Mutations in a nanobody designed against a DUF4440 domain-containing protein

The target is a DUF4440 domain-containing protein from Actinomycetes.

Target sequence: MADDGTEAELIALAAAWAEAIVANDAARIAAFVTEDWVLVSESGVSPGHEFLAMVGSAELTHSAMTAVGETRVRVWGDTAVLTARITNTAHYRGRRFDADEWTTDVFVRRDGRWRCAVSHYSRADDRALGPTSSLRGDVAATSAGLLSPERPRRPP

Starting nanobody, numbered sequentially rather than by an antibody scheme: QVQLQESGGGLVQAGGSLRLSCTASGRISSIKTAGWFRQAPGKEREFVATVMKLLSMRDYADSVKGRFTISRDNAKNTVYLQMNSLKPEDTAVYYCAAVDYQSTRDPEEFDYWGQGTQVTVSS

This is the structural model for those sequences.
Amino acid sequence: MADDGTEAELIALAAAWAEAIVANDAARIAAFVTEDWVLVSESGVSPGHEFLAMVGSAELTHSAMTAVGETRVRVWGDTAVLTARITNTAHYRGRRFDADEWTTDVFVRRDGRWRCAVSHYSRADDRALGPTSSLRGDVAATSAGLLSPERPRRPP
Amino acid sequence: QVQLQESGGGLVQAGGSLRLSCTASGRISSIKTAGWFRQAPGKEREFVATVMKLLSMRDYADSVKGRFTISRDNAKNTVYLQMNSLKPEDTAVYYCAAVDYQSTRDPEEFDYWGQGTQVTVSS
């Protein structure tokens, strides 16, 4: 049975996780996720270790991450689901990407600790607001995966 | 090895729309970035748009931002370029490109290329 204390704990945990992301500290971020954490978007499933590697190499950085409105929390024993609208600013190899996404994070509790196992992102749909509000809808998502270590040969 | 095949090019009037498709075959599970480049006669090949596999991160050239949309359908192994509000200066051969890592706008970093599809925008 969830109580207000567990919900408050999870909301505080999500805020600390966002702070770790904006600090661009791969080791701190890793403490909030499971070893088999995955990130899901319309392009598919990406391993969480690829995100952590890109943060560690500084190819991916975040400078802002903010919840818009309230975070919805549901808890069933040692499983929790957090849903929030998150805006963020990321840079990938120096290029700026702004995102506005509905995020669903699935947390599991192991050994008294909550860690995120799955993050799912959906770009916030501005079409309901009217045509002009959708002009910036192609911004980057919050997270990224591991780059291939091998450089490809240049095309002709 | 990865093979790319473009389709959807053609002739369209200014202000019109066109959707390009690029279907990949071969060892496509390794592809991390796919995108579109274009080359007008007498000009260098230029970046148009890319999409990264991770979280569908998308990048666009300033000249097409707000008019073109790139998307990826992993189930069909296909990358699309929806081109709206087309202008005569969008006339070019459009090339699909892909690479097995998160890439930049530099065409020299892409390993796999299609043969190209002509887009002609009449005034």

All structures and effects on binding are computed estimates, presumably reasonable but not measured.

Trial 1. M57Y in CDR2 and F110L in CDR3 are made in the starting binder, the first incumbent. M57 rests against target Y92 and F97, while F110 has no lasting target contact. According to the prediction, the variant binds far worse than the incumbent. It cannot be placed reliably on the target, so contacts do not reveal which mutation is responsible.

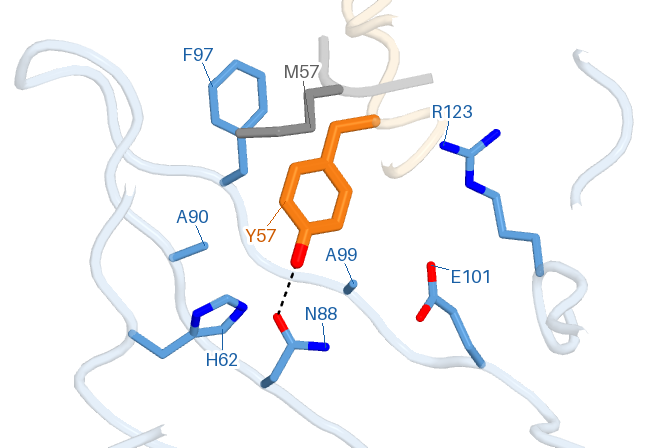
M57Y, with the old side chain in gray, the new one in orange, and target residues including H62, A90 and F97 in blue. Here and below, any dashes link polar atoms that lie close in one sampled model; the text counts only contacts that most of the models share.

Trial 2. K53Q alters a CDR2 lysine that grazes target S41, S43, V45 and S46, and S103E a CDR3 serine that grazes target Y92 and R93. Together they weaken predicted binding. Q53 hydrogen-bonds to the backbone of target V45, but the binder shifts, parting its L55 from target L39 and its N74 from close packing with target S43. These losses may outweigh the new bond.

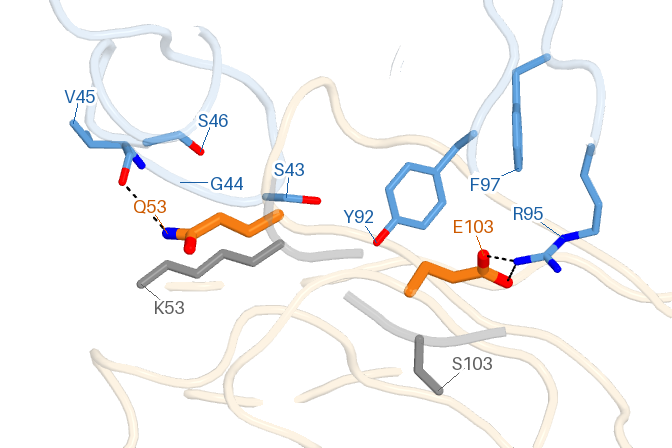
K53Q and S103E, with target S43, V45, S46 and Y92.

Trial 3. The mutations are L55V in CDR2 and Q102W in CDR3. L55 lies against target L39 and Y121; Q102 touches target M54 and Y92 and makes a backbone hydrogen bond to the latter. The modelled hold on the target is much looser. No dependable pose emerges, and either the shorter valine or the bulkier tryptophan could spoil the fit.

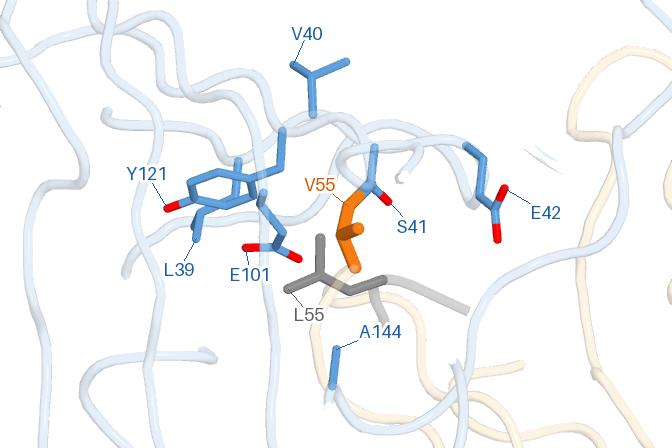
L55V, with target L39, S41 and Y121.

Trial 4. L55F enlarges the leucine beside target L39 and Y121, and V99D puts a charge at a CDR3 position with no stable target contact. Introducing the pair is expected to lower binding. F55 keeps both partners in a shifted pose, so the contacts offer no clear explanation.

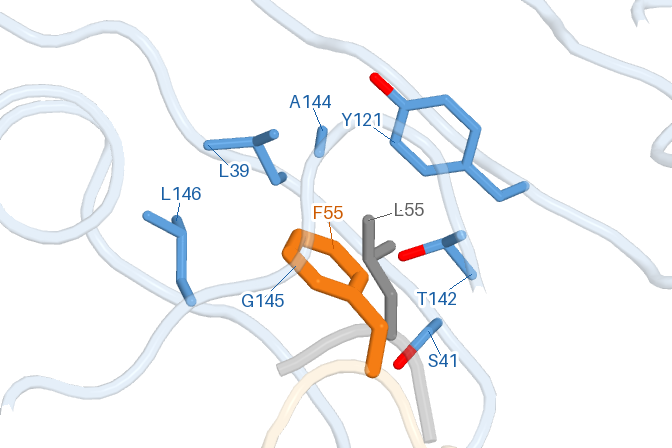
L55F, with target L39, S41, Y121 and L146.

Trial 5. V99T and F110Y each bring a hydroxyl group to a CDR3 position that does not consistently touch the target. By the prediction, the variant binds about as well as the incumbent, which is retained. The pose moves, but neither new residue engages the target, plausibly explaining why these conservative mutations are tolerated.

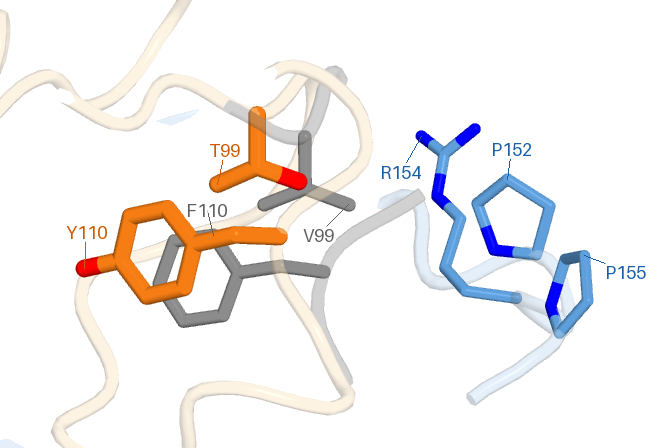
V99T and F110Y, with target P152, R154 and P155.

Trial 6. L55G and S56G remove adjacent CDR2 side chains. L55 contacts target L39 and Y121, while S56 touches target E42 and hydrogen-bonds to S41 and S43 in the same target loop. The mutations greatly weaken predicted binding. The variant has no well-defined pose, probably because glycines supply neither packing nor side-chain hydrogen bonds and make CDR2 more flexible.

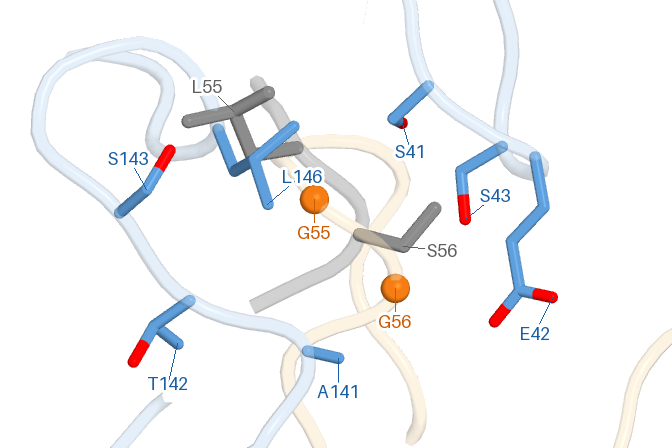
L55G and S56G, with target S41, E42 and S43.

Trial 7. The mutations are M52Y and R58M, both in CDR2. M52 leans on target Y92; R58 forms a salt bridge with target E42 but lies near the like-charged target R123. The computed hold is far looser. No reliable placement is found. Methionine cannot keep the salt bridge and tyrosine may crowd target Y92, but these possibilities cannot be separated.

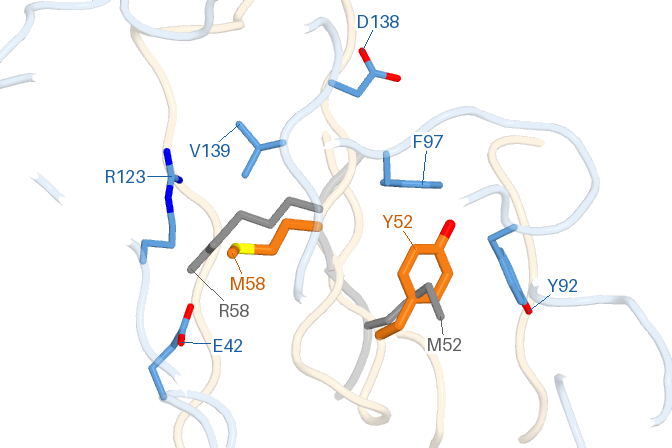
R58M and M52Y, with target E42, Y92, F97 and R123.

Trial 8. Q102Y and S103T alter neighbors in CDR3. Q102 contacts target M54 and Y92, and S103 only brushes target Y92 and R93. Introducing both is predicted to raise binding, and the variant becomes the incumbent. In an adjusted pose, Y102 lies against target E50 and M54 and hydrogen-bonds to E50, while T103 remains peripheral. A ring tipped with a hydroxyl plausibly suits this partly nonpolar, partly acidic helix, although Q102Y is not tested alone.

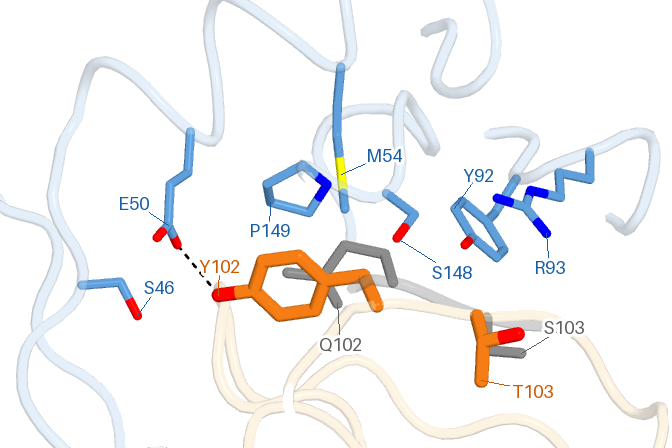
Q102Y and S103T, with target E50, M54, Y92 and R93.

Trial 9. L54F in CDR2 is paired with R105Y in CDR3. In the new incumbent, L54 touches target E50, F51 and M54, and R105 sits near the like-charged target R95. According to the prediction, binding is essentially unchanged, and the incumbent stays. F54 meets target S46, F51 and M54, Y105 rests on target R95, and binder E109 gains a salt bridge with target R93. However, the shifted binder loses packing of K53 with target S43 and of L55 with target F51, so gains and losses may cancel.

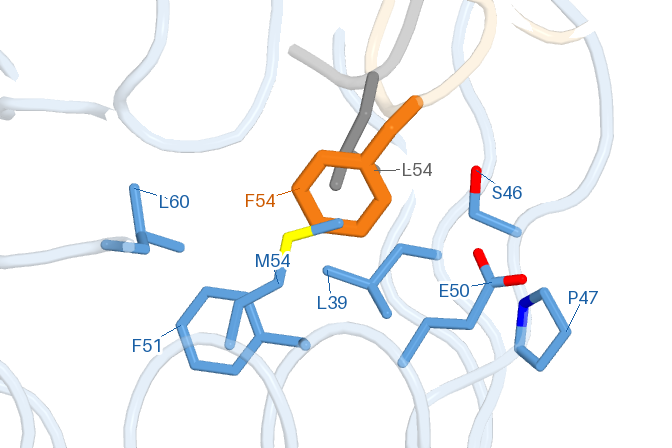
L54F, with target S46, E50, F51 and M54.

Trial 10. K32Y replaces the CDR1 lysine that forms a salt bridge with target E50, and E109K reverses a CDR3 charge with no steady partner in the incumbent. The pair sharply weakens modelled binding. No trustworthy pose remains. Losing the salt bridge is a likely cause, though K109 might also be repelled by target R93.

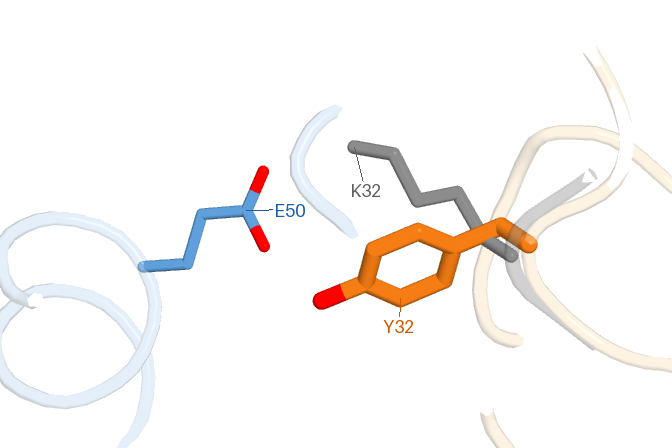
K32Y and target E50, with the variant overlaid on the earlier design's pose.

Trial 11. The mutations are M57L in CDR2 and Y101R in CDR3. M57 now contacts target L60 and Y92, while Y101 only skims target R153. The predicted hold is tighter, and both mutations pass into the incumbent. As the pose adjusts, L57 settles against target Y92 and F97, and binder Y102 gains a backbone hydrogen bond to target Y92. R101 has no persistent contact. Leucine, less flexible than methionine, may fit the aromatic pair better, but an indirect contribution from R101 is possible.

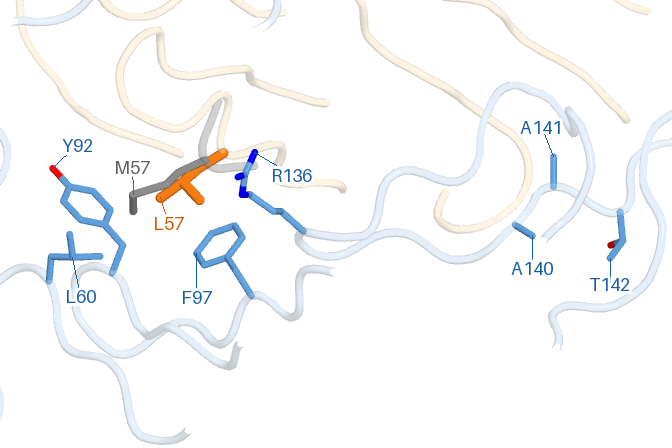
M57L, with target L60, Y92 and F97.

Trial 12. L57Q and D59W both lie in CDR2. L57 touches target Y92 and F97; D59 lies against target R95 and F97 and forms a salt bridge with R95. Introducing them is expected to lower binding greatly. The model finds no convincing pose. A polar amide probably suits the aromatic patch poorly, and tryptophan cannot replace the aspartate's charge.

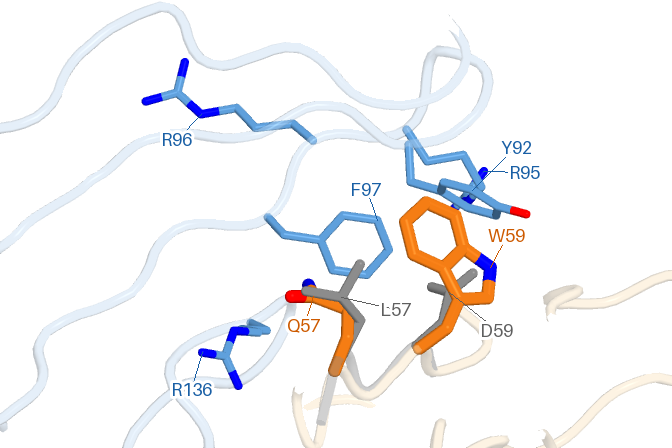
L57Q and D59W overlaid on the earlier design's pose, with target Y92, R95 and F97.

Trial 13. L57A shortens the leucine against target Y92 and F97, and P107L replaces a CDR3 proline with no regular target contact. The prediction has this variant binding far worse than the incumbent. Neither new residue holds a contact. The binder moves, bringing its L54 against target E50 but breaking the bond from its S56 to the backbone of target S43. Alanine seems too short to reach the aromatic pair, and removing proline may also reshape CDR3.

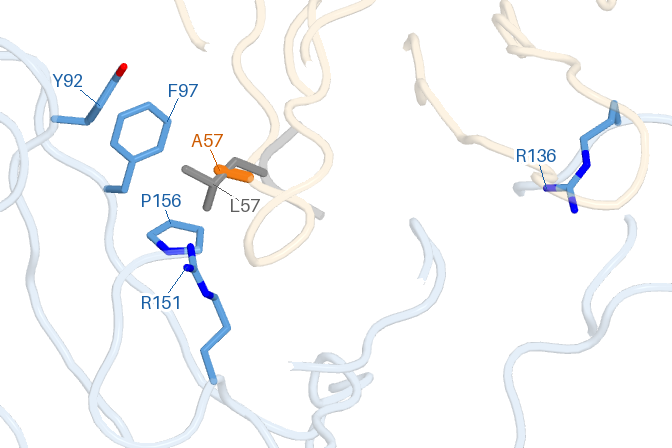
L57A, with target Y92 and F97.

Trial 14. L55R puts a charge where leucine now meets target F51 and Y121, and D59G removes the side chain that engages target R95 and F97. These mutations strongly weaken computed binding. The pose becomes uncertain. A charge in a nonpolar site and the loss of a salt bridge could each be costly.

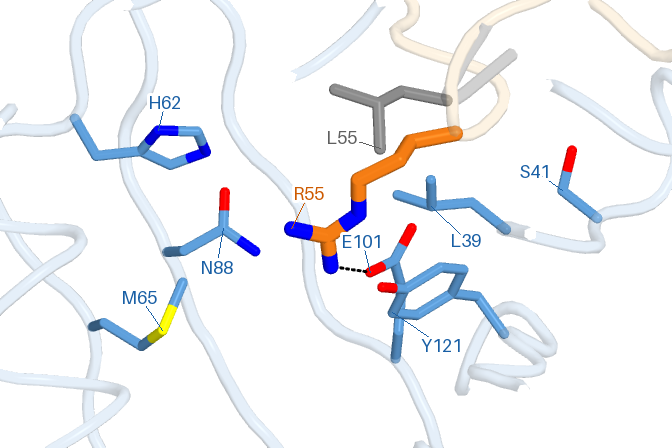
L55R, with target L39, E101 and Y121.

Trial 15. The mutations are A34S in CDR1 and S56G in CDR2. A34 has no stable target contact, whereas S56 hydrogen-bonds to target S41, E42 and S43. The modelled hold is looser. In the shifted complex, G56 merely grazes target S41 and S43, and binder K53 no longer rests on S43. The missing serine hydroxyl is the most direct explanation, though A34S may contribute.

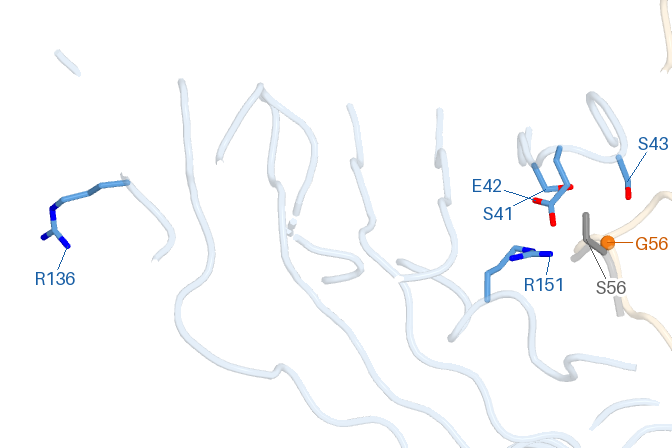
S56G, with target S41, E42 and S43.

Trial 16. L55I moves the branch point of the side chain touching target F51 and Y121, and D59N neutralizes the salt-bridge partner of target R95. Introducing both is predicted to lower binding greatly. No reliable pose results. Since both mutations preserve size, the likely cause is shape at binder position 55, charge at 59, or both.

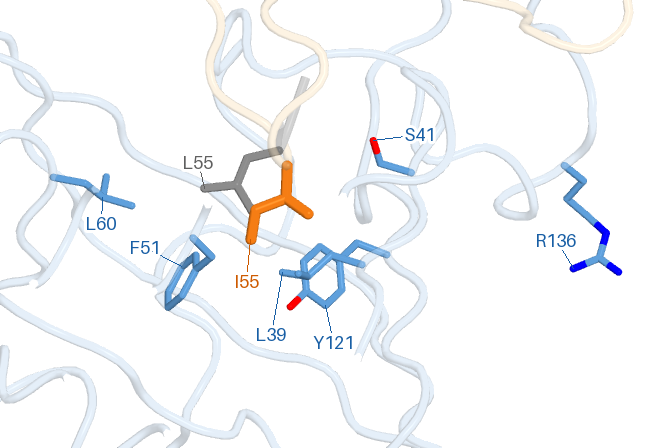
L55I, with target L39, F51 and Y121.

Trial 17. L57W enlarges the residue against target Y92 and F97, and R58E reverses the charge that pairs with target E42 near target R123. According to the prediction, the variant binds worse than the incumbent. W57 keeps both aromatic partners and reaches target L60 and A90, E58 pairs with R123 instead of E42, and binder S56 gains a bond to the E42 backbone. However, the pose shifts: binder K53 loses its contact with target G44 and its bond to the target V45 backbone, and binder D59 loses packing with target R95. The new contacts may not repay this displacement of CDR2.

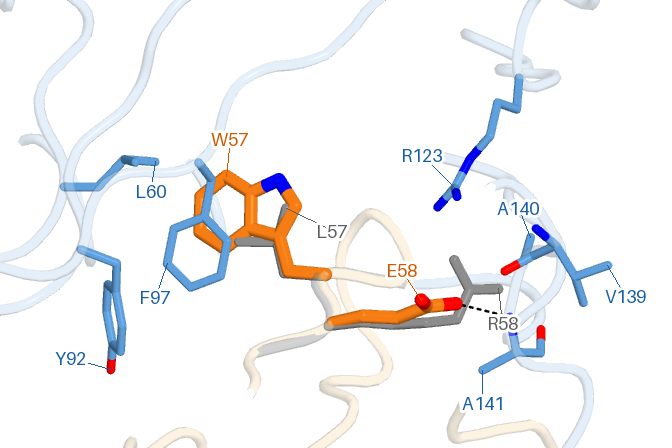
L57W and R58E, with target L60, Y92, F97 and R123 and the old binder overlaid on the new pose.

The best design is the incumbent from trial 11, carrying M57L, Y101R, Q102Y and S103T. It is predicted to bind far better than the starting nanobody, and its interface is modelled with moderate confidence.

Final sequence: QVQLQESGGGLVQAGGSLRLSCTASGRISSIKTAGWFRQAPGKEREFVATVMKLLSLRDYADSVKGRFTISRDNAKNTVYLQMNSLKPEDTAVYYCAAVDRYTTRDPEEFDYWGQGTQVTVSS

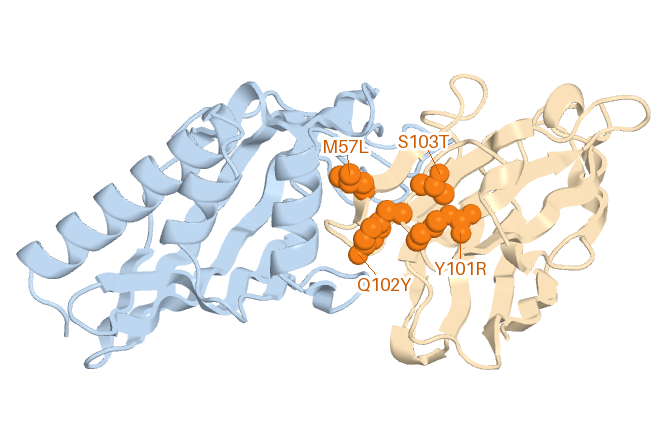
The final complex, with the target in pale blue, the binder in pale orange, and side chains that differ from the start as orange spheres.

The predictions favor an interface carried mainly by CDR2, although every trial pairs mutations, so preferences at single positions are inferences. Medium-sized nonpolar side chains suit its core: binder L55 against target F51 and Y121, and binder L57 against target Y92 and F97, with binder M52 also covering Y92. Binder position 54 appears to accept leucine or phenylalanine beside target F51 and M54. In CDR3, the favored design presents Y102 to target E50 and M54, flanked by binder R101 and T103.

Around this core, the predictions favor keeping binder K53 and S56 hydrogen-bonded to the target stretch from S41 to V45. They also favor salt bridges from binder K32, R58 and D59 to target E50, E42 and R95, respectively. They disfavor variants that remove those charges, put glycine at binder position 56, replace L55 even with a similar residue, or make position 57 tiny, polar or aromatic. Added contacts bring no predicted benefit when they come at the cost of existing CDR2 packing against the target's S43 loop.